# Substitutions in a minibinder against a Pvc16 N-terminal domain-containing protein

The binder covers a surface where the target's N-terminal loop and the start of a helix lie beside β-strands, presenting both hydrophobic side chains and exposed backbone. The target is a Pvc16 N-terminal domain-containing protein from Pseudomonadota, and the binder is a helical minibinder of 68 residues. All structures and binding effects described here are computed, and none has been measured.

Target sequence: MPLFSRLTALSHVIEKHATLPVRISRPDDAPGLFIWPWRIEEDSRVRNSPLPRLPGDAPLIRVPAPVIHFLVLAGTQLDEATIATLEAARLALLETPVFEAGNGRVSVAPAVMTAGELTDLFTAAAIPLRLCLAYTLRSSA

Starting binder: SDDDELSPAEEAALIQFFNQLLGLSGDEARELKNRMLAQAETKAQRDEIRFAYRIVMGGAADEDERRS

Folding the sequences together gives this model.
């Protein structure tokens, strides 16, 4: 399964509830929602755990377990419409935190980013700081 | 088919590529993308390389593809 196609499944979860177009890319000034993946790392919880083995099944092979850090952003102005759009996305992920993505399940969890971390990210990307929600996307057992 | 999947090594390379792109200028990012595409052996690899590039570069990726 392609690594980034799980982001397509994520966009469908958000689109179902938010009824707005969702783009998977760094944000620009266009209207709608952006899913902006900005870092991928290995899930240390999976790396440090014994591989599970089910009775009667072939042994599971250790598979990389990427953690995709992403932001959800909408609009460039802090107005009622922007807040409502982000709230719709937040509620969509709250209501559907686990879903199918190709040949596996994934889970979404809110992430904590400090003001300094956000400032560093937006500065490095040369994007003016704007309202966003932070999450992680992981493989779900 | 197996051609539609990425090996663990191919996935690791894509993750490195994605993370490297975030720190590169537009010219550097395009050069890295082209080197990755030249080394790709399957359509699945090429599609993922292009997807990662578009994620990081946004609208600039579309303009870049038209000019090349």
């Amino acid at each position: 399964m392609p690594l980034f196609s799980r982001l397509t499944a994520l966009s469908h979860v958000i689109e179902k509830h938010a009824t707005l177009p969702v783009r998977i890319s760094r944000p620009d000034d266009a209207p709608g929602l952006f899913i902006w993946p900005w870092r991928i790392e290995e899930d240390s919880r999976v790396r440090n755990s014994p591989l599970p083995r089910l009775p009667g099944d072939a042994p599971l092979i250790r598979v990389p377990a990427p953690v995709i850090h992403f932001l959800v952003l909408a609009g460039t102005q802090l107005d009622e419409a922007t807040i409502a759009t982000l709230e719709a996305a937040r509620l969509a992920l709250l209501e559907t935190p686990v879903f199918e993505a190709g040949n596996g399940r994934v889970s979404v969890a809110p992430a904590v980013m400090t003001a300094g971390e956000l400032t560093d990210l937006f500065t490095a990307a040369a994007i003016p700081l704007r309202l966003c929600l932070a999450y992680t996307l992981r493989s779900s057992a | 088919s197996d051609d539609d999947e990425l090996s663990p090594a191919e996935e690791a390379a894509l993750i490195q590529f994605f993370n490297q792109l975030l720190g590169l200028s537009g010219d550097e990012a395009r050069e890295l993308k082209n080197r990755m595409l030249a080394q790709a052996e399957t359509k699945a690899q090429r599609d993922e390389i292009r997807f990662a590039y578009r994620i990081v570069m946004g609208g600039a990726a579309d303009e870049d593809e038209r000019r090349s």

In the starting model, binder helix 1 places E11 against target L3, I15 against target L3 and I40, and L22 against target W38. Binder F18 lies among target F4, P37, W38, R39 and I40, and binder N19 hydrogen-bonds to the I40 backbone. Just ahead of this helix, binder L6 meets target P2.

On binder helix 3, E48 rests against target P2, L3 and F4 and hydrogen-bonds to the backbone of L3 and F4. Binder F51, A52 and I55 gather around target F4. I55 also reaches target I24 and P37 and shares a main-chain hydrogen bond with target R26.

Each variant is built on and compared with the baseline, the best design up to that point.

## 1. E48→M + M57→Q

Predicted affinity for the target after E48→M + M57→Q is sharply reduced, and the starting design remains the baseline. The variant has no reliable binding pose. Methionine cannot reproduce the hydrogen bonds from E48 to the backbone of target L3 and F4. Since M57 only grazes target R26, position 48 is the likelier cause, though the substitutions are not tested separately.

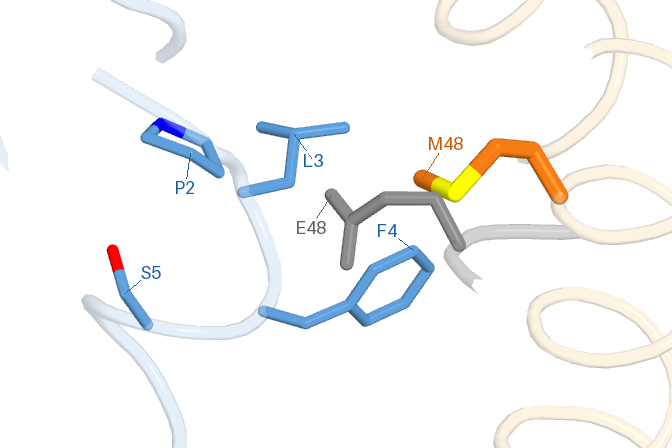
Binder E48→M, with the old side chain in gray and the new one in orange, beside target P2, L3, F4 and S5 in blue. Here and below, any dashes link polar atoms that lie close in one sampled model; the text goes by what most predictions agree on, which may be fewer bonds.

## 2. F51→E

In mutant F51→E, predicted target binding is enhanced, and this variant becomes the baseline. On helix 3, the phenylalanine contacts target F4 and I24, whereas the glutamate keeps only F4. Binder R54 gains a hydrogen bond to the target I24 backbone, and binder L22 moves from target W38 to A125. Binder I15 and E48 lose their packing against target L3. Removing the bulky ring may let the helices settle more favorably.

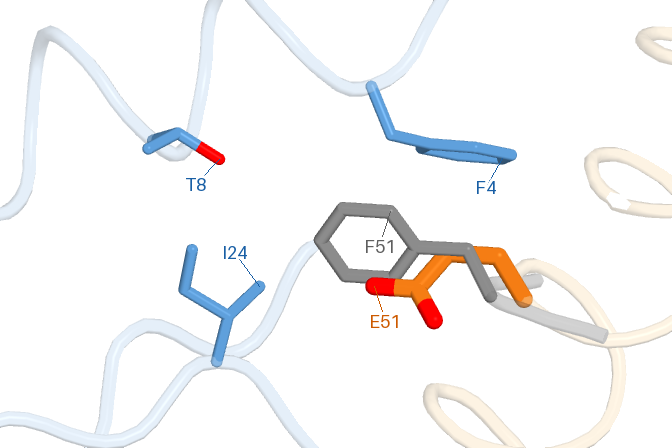
Binder F51→E with target F4, T8 and I24.

## 3. D4→P + E48→D + I55→R

The computed effect of D4→P + E48→D + I55→R on binding is strongly negative, so the baseline stands. The binder can no longer be placed with confidence. Aspartate keeps the charge of E48 but may fall short of the target L3 backbone, while arginine brings a charge to where I55 meets the nonpolar target F4, I24 and P37. Either could be responsible. Binder D4, in the N-terminal loop, only brushes target P2.

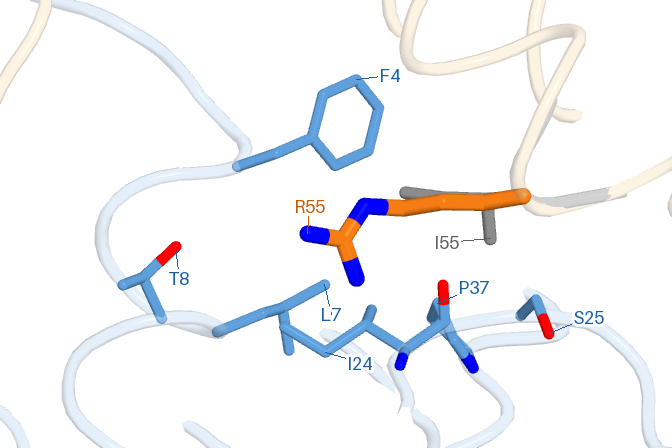
Binder I55→R, superimposed on the baseline pose, near target F4, L7, I24 and P37.

## 4. D4→W + E11→W + L14→V

If D4→W + E11→W + L14→V is engineered into the binder, the target is expected to find it a looser partner. The baseline is retained. The tryptophans turn marginal contacts into packing, binder W4 against target M1 and P2 and binder W11 against target L3 and P64. Binder E48 also regains its hydrogen bond to the target F4 backbone. However, the shorter V14 keeps target F4 but loses L3, and binder P8 leaves target P64. These losses may outweigh the added packing.

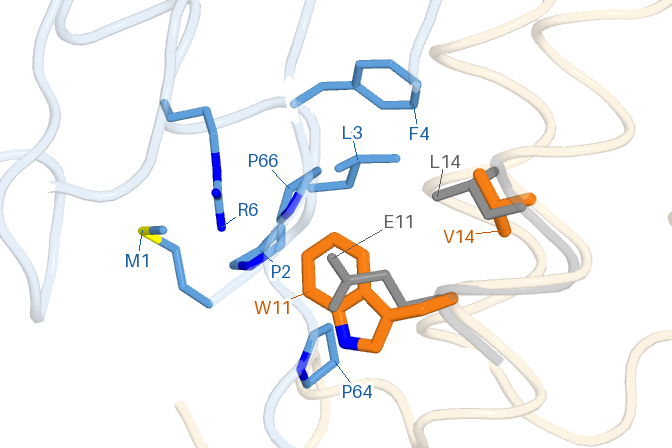
Binder E11→W + L14→V with target residues including L3, F4, P64 and P66.

## 5. E48→N

E48→N is a predicted loss for target binding and is not kept. The glutamate lies against target P2 and hydrogen-bonds to the L3 backbone, while the asparagine merely skims target F4. Binder P8 also loses target P64, although binder L22 picks up target W36. This single substitution suggests that the target's backbone amide calls for the reach of glutamate, its charge, or both.

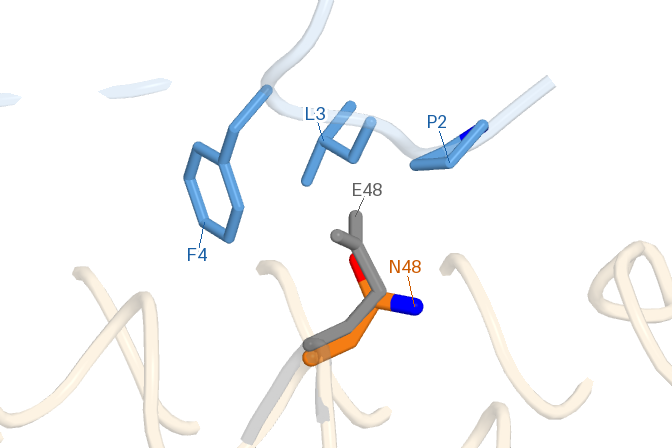
Binder E48→N beside target P2, L3 and F4.

## 6. I15→E

Modelled binding after I15→E is far worse than that of the baseline, which stays in place. I15 sits on helix 1 against target I40, and with glutamate there no dependable pose emerges. The probable reason is that a hydrophobic contact gives way to a carboxylate, which is costly to remove from water and bury against a nonpolar side chain.

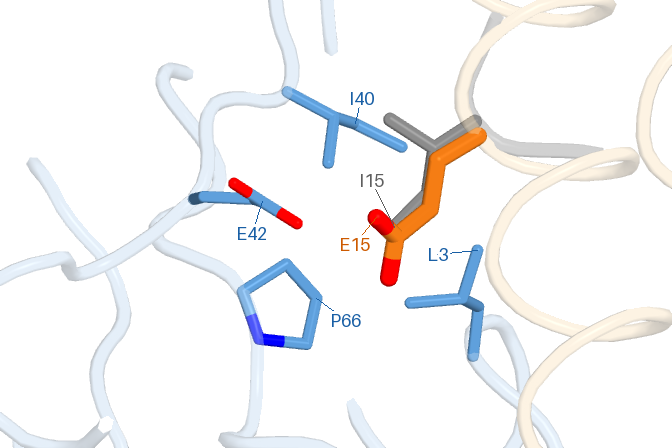
Binder I15→E with target L3, I40, E42 and P66.

## 7. E11→I

Predicted affinity after E11→I is reduced, and the baseline is unchanged. E11 lies at the rim of the interface, in only faint contact with target L3, R6, P64 and P66. The isoleucine settles against target P66, as does binder I15, but binder P8 loses target P64. The new hydrophobic contacts apparently do not make up for that shift or for removing a negative charge near target R6.

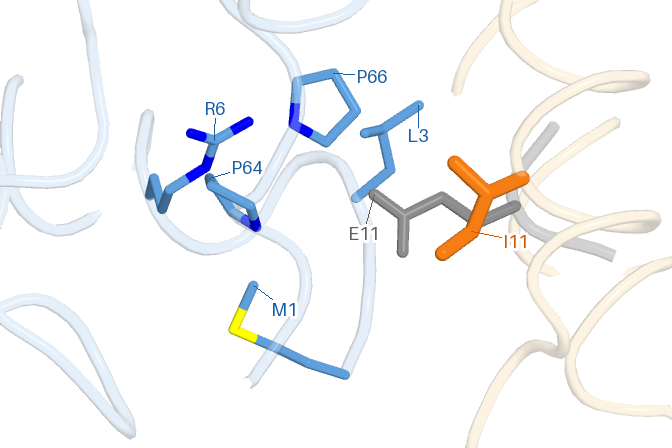
Binder E11→I with target M1, L3, R6, P64 and P66.

## 8. D4→S + E48→I + M57→Y

In mutant D4→S + E48→I + M57→Y, computed target binding is greatly diminished, and the variant is dropped. Its position on the target is uncertain. Binder D4 and M57 hardly engage the target in the baseline, whereas E48 accepts a hydrogen bond from the target L3 backbone, which an isoleucine side chain cannot do. That explanation fits variant 5, although the accompanying substitutions may contribute.

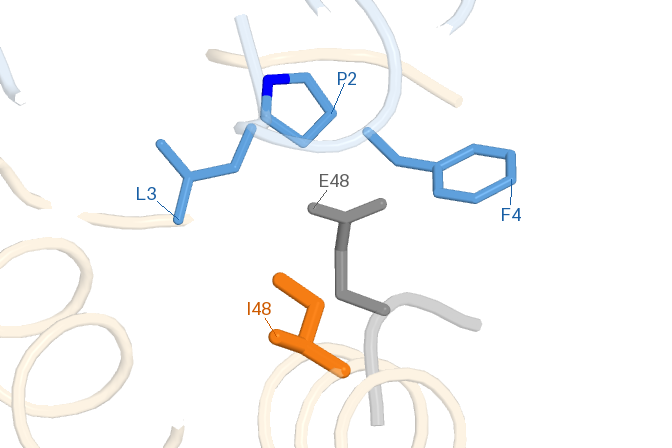
Binder E48→I beside target P2, L3 and F4.

## 9. G23→L + E48→N

The predicted effect of G23→L + E48→N on binding is negative, and the baseline holds. Position 23 on helix 1 makes no lasting target contact as either glycine or leucine. N48 gives up the packing against target P2 and the hydrogen bond to L3, only brushing L3 and F4. The other shifts repeat those of variant 5, so E48→N seems sufficient to explain the result.

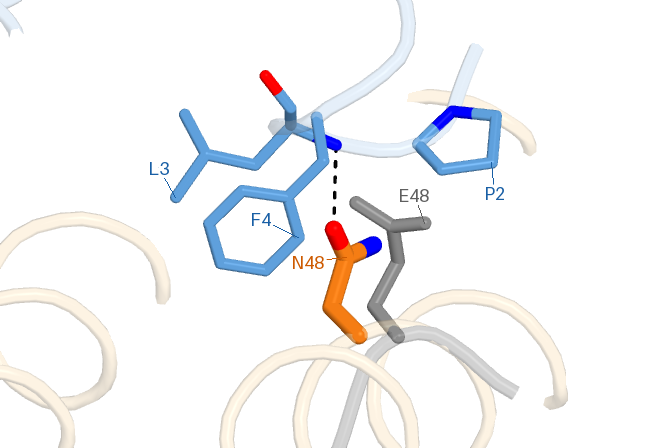
Binder E48→N with target P2, L3 and F4.

## 10. E11→D

With E11→D engineered in, the binder is expected to be a looser partner for the target, so E11 stays. Of the glutamate's light contacts with target L3, R6, P64 and P66, aspartate retains only P64. Charge is conserved, which points to side-chain length, but such faint contacts offer little explanation.

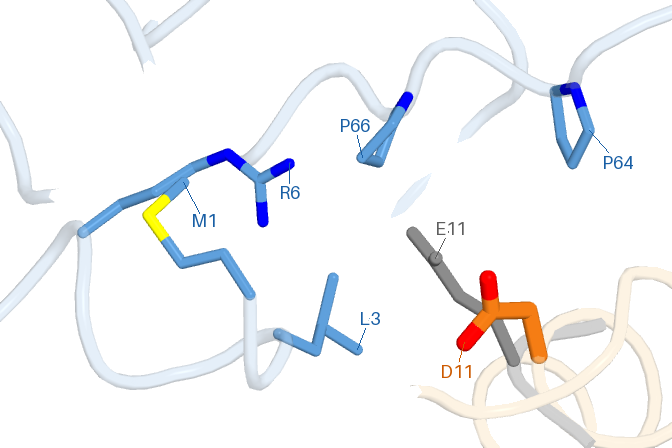
Binder E11→D near target M1, L3, R6, P64 and P66.

## 11. Q45→M + D47→E + V56→G

Q45→M + D47→E + V56→G is a predicted win for target binding, and all three helix 3 substitutions enter the baseline. Positions 45 and 47 have no stable target contact before or after. V56 hydrogen-bonds through its backbone to target R26, which G56 only grazes, and binder F18 loses its packing against target W38 and R39. These contact changes do not account for the gain.

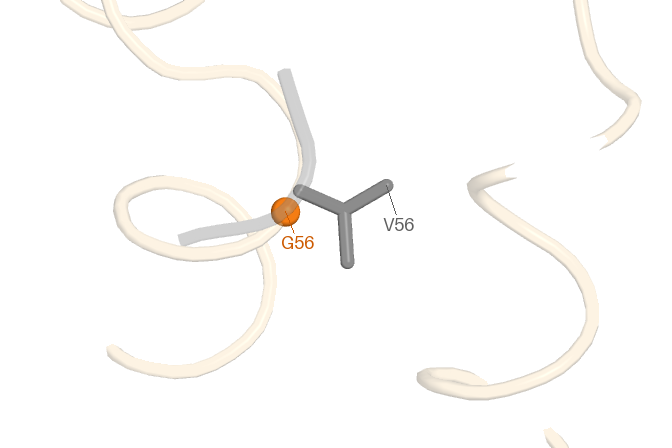
Binder V56→G, with no target residue close enough to be drawn.

## 12. G56→V

Computed binding after G56→V is worse than that of the baseline, so glycine is retained. Both residues make only slight contact with target R26, and valine restores the packing of binder F18 against target W38 and R39. Because M45 and E47 remain, this reversion isolates a benefit of glycine in this background. Lacking a side chain, it may let the end of helix 3 adjust more freely.

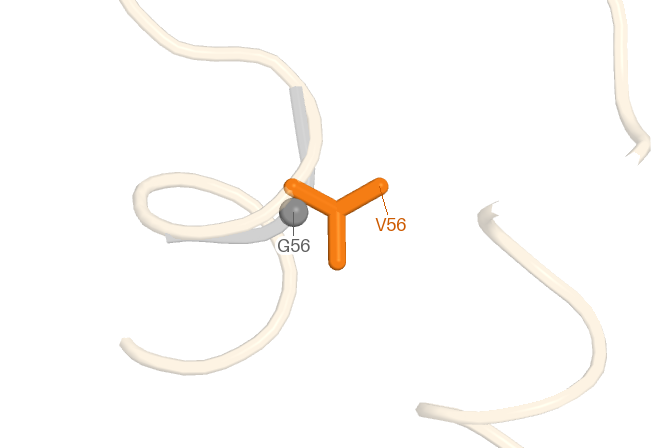
Binder G56→V, with no target residue near enough to appear.

## 13. F18→V + N19→F + L22→Q

Predicted affinity after F18→V + N19→F + L22→Q is severely reduced, and the baseline is kept. No trustworthy pose is obtained. In the baseline, F18 nestles among target F4, P37 and I40, N19 lies along target R39 and bonds to the I40 backbone, and L22 covers target L121, A124 and A125. Valine fills less space, phenylalanine lacks a hydrogen-bonding side chain, and glutamine is polar, so each could undermine its part of the helix 1 interface.

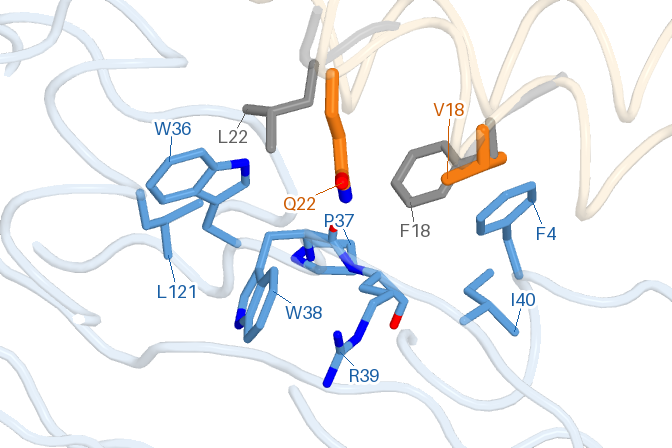
Binder F18→V + L22→Q, superimposed on the baseline pose, near target F4, W36, P37, I40 and L121.

## 14. E11→Q + R54→M + I55→L

In mutant E11→Q + R54→M + I55→L, modelled target binding is diminished, and none of the substitutions is adopted. Q11 gains a hydrogen bond to the target P64 backbone, and binder F18 and N19 add packing along target W38 to I40. However, M54 loses the arginine's bond to the target I24 backbone. L55 keeps target F4 and I24 but loses P37 and the main-chain bond to R26, and binder L14 leaves target F4. The losses on helix 3 plausibly dominate.

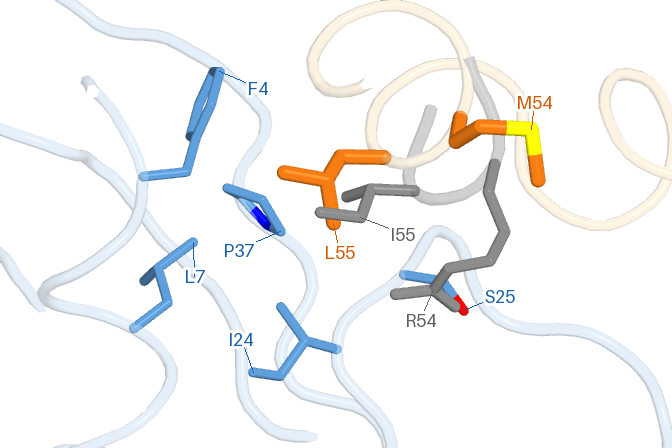
Binder R54→M + I55→L with target F4, L7, I24, S25 and P37.

## 15. P8→L + F18→R

The expected effect of P8→L + F18→R on binding is strongly negative, leaving the baseline as it is. The variant finds no well-defined place on the target. Binder P8 has no persistent target contact in this baseline, so suspicion falls on F18→R, which puts a charged group where an aromatic ring lies among target F4, P37 and I40.

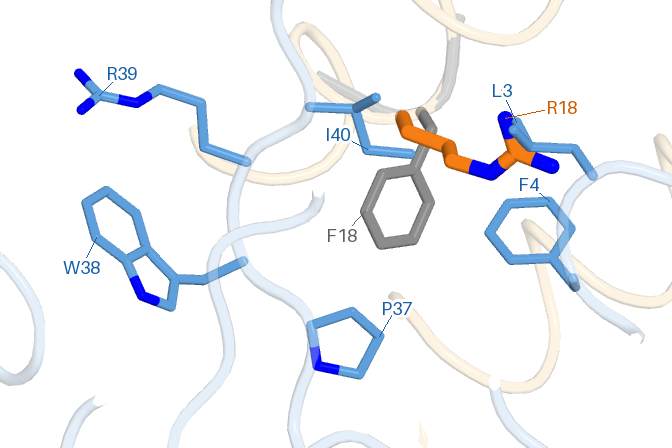
Binder F18→R, superimposed on the baseline pose, among target F4, P37, W38, R39 and I40.

## 16. D4→V + G59→K

If D4→V + G59→K is introduced, the target is predicted to find the binder a tighter partner, and this variant becomes the baseline. Binder V4 loses the aspartate's faint contact with target P2. On helix 4, K59 just reaches target D28, where glycine has no stable contact, suggesting a weak charge attraction. Binder L22 gains packing against target W36 and a hydrogen bond from its own backbone to target R26. Meanwhile, binder L14 leaves target F4 and binder R54 loses its bond to target I24. Neither substitution can be credited alone.

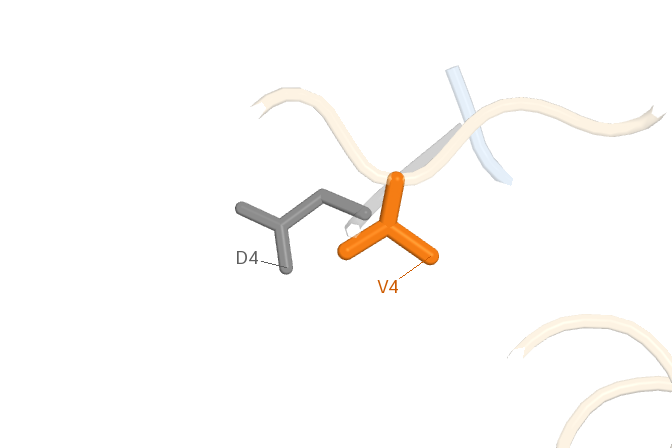
Binder D4→V, with no target residue close enough to be shown.

## 17. E51→Q + I55→Y

E51→Q + I55→Y is predicted to be roughly neutral for target binding and does not replace the baseline. Q51 rests against target F4 as E51 does. Y55 keeps target F4, I24 and the main-chain bond to R26 while trading P37 for L7, and binder L14 regains target F4. The patch appears to accept an aromatic ring, at least alongside Q51.

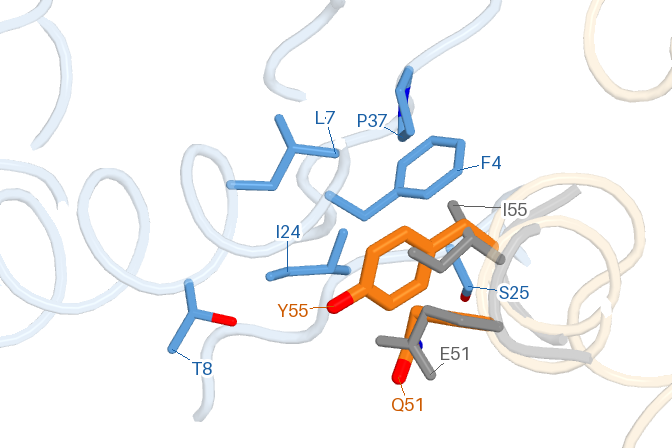
Binder E51→Q + I55→Y with target residues including F4, L7, I24 and P37.

## 18. V4→F + E48→K + G58→S

Predicted binding after V4→F + E48→K + G58→S is far worse than that of the baseline, which is retained. The complex cannot be modelled with confidence. Among the binder's loop residues, V4 has no stable target contact and G58 only skims target S25 and R26. The likeliest cause is the charge reversal at position 48, since a lysine side chain cannot accept the hydrogen bond from the target L3 backbone.

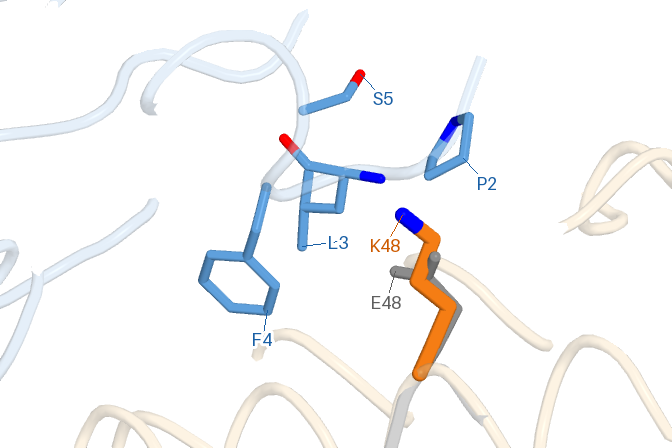
Binder E48→K, superimposed on the baseline pose, beside target P2, L3, F4 and S5.

## The resulting design and the target's preferences

The best design overall is variant 16, which carries D4→V + Q45→M + D47→E + F51→E + V56→G + G59→K. It is predicted to bind far better than the starting design, and its interface is modelled with confidence.

Final binder: SDDVELSPAEEAALIQFFNQLLGLSGDEARELKNRMLAQAETKAMREEIREAYRIGMGKAADEDERRS

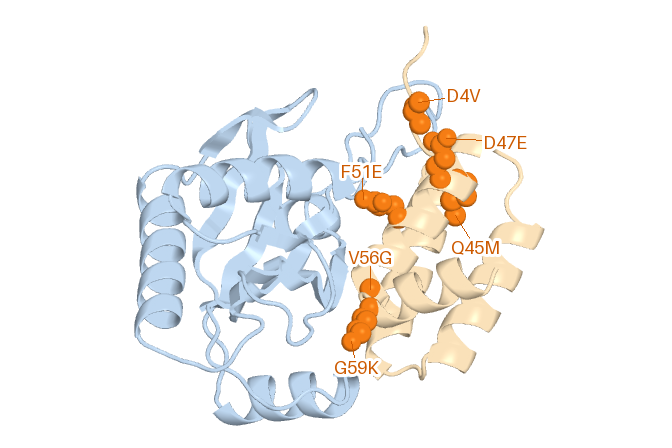
The whole final complex, with the target in pale blue, the binder in pale orange and the side chains that differ from the start as orange spheres.

On binder helix 1, the predictions favor a hydrophobic face: L14 against target L3, I15 against target I40, aromatic F18 among target F4, P37 and I40, and L22 over target W36, L121, A124 and A125. The amide of binder N19 adds a hydrogen bond to the target I40 backbone.

On helix 3, they favor glutamate at position 48, bonded to the target L3 backbone, as every variant that replaces it fares worse. Binder E51, A52 and I55 surround target F4. Glutamate is preferred to phenylalanine at 51 and glycine to valine at 56, while position 55 suits isoleucine or, together with Q51, tyrosine. The backbones of binder L21, L22, I55 and G56 all hydrogen-bond to target R26.

The predictions disfavor a negative charge at binder position 15 and, on the evidence of combined substitutions, arginine at 18 or 55. At the rim, they favor keeping binder E11 over a shorter or more hydrophobic residue, even where the replacement adds contact with the target.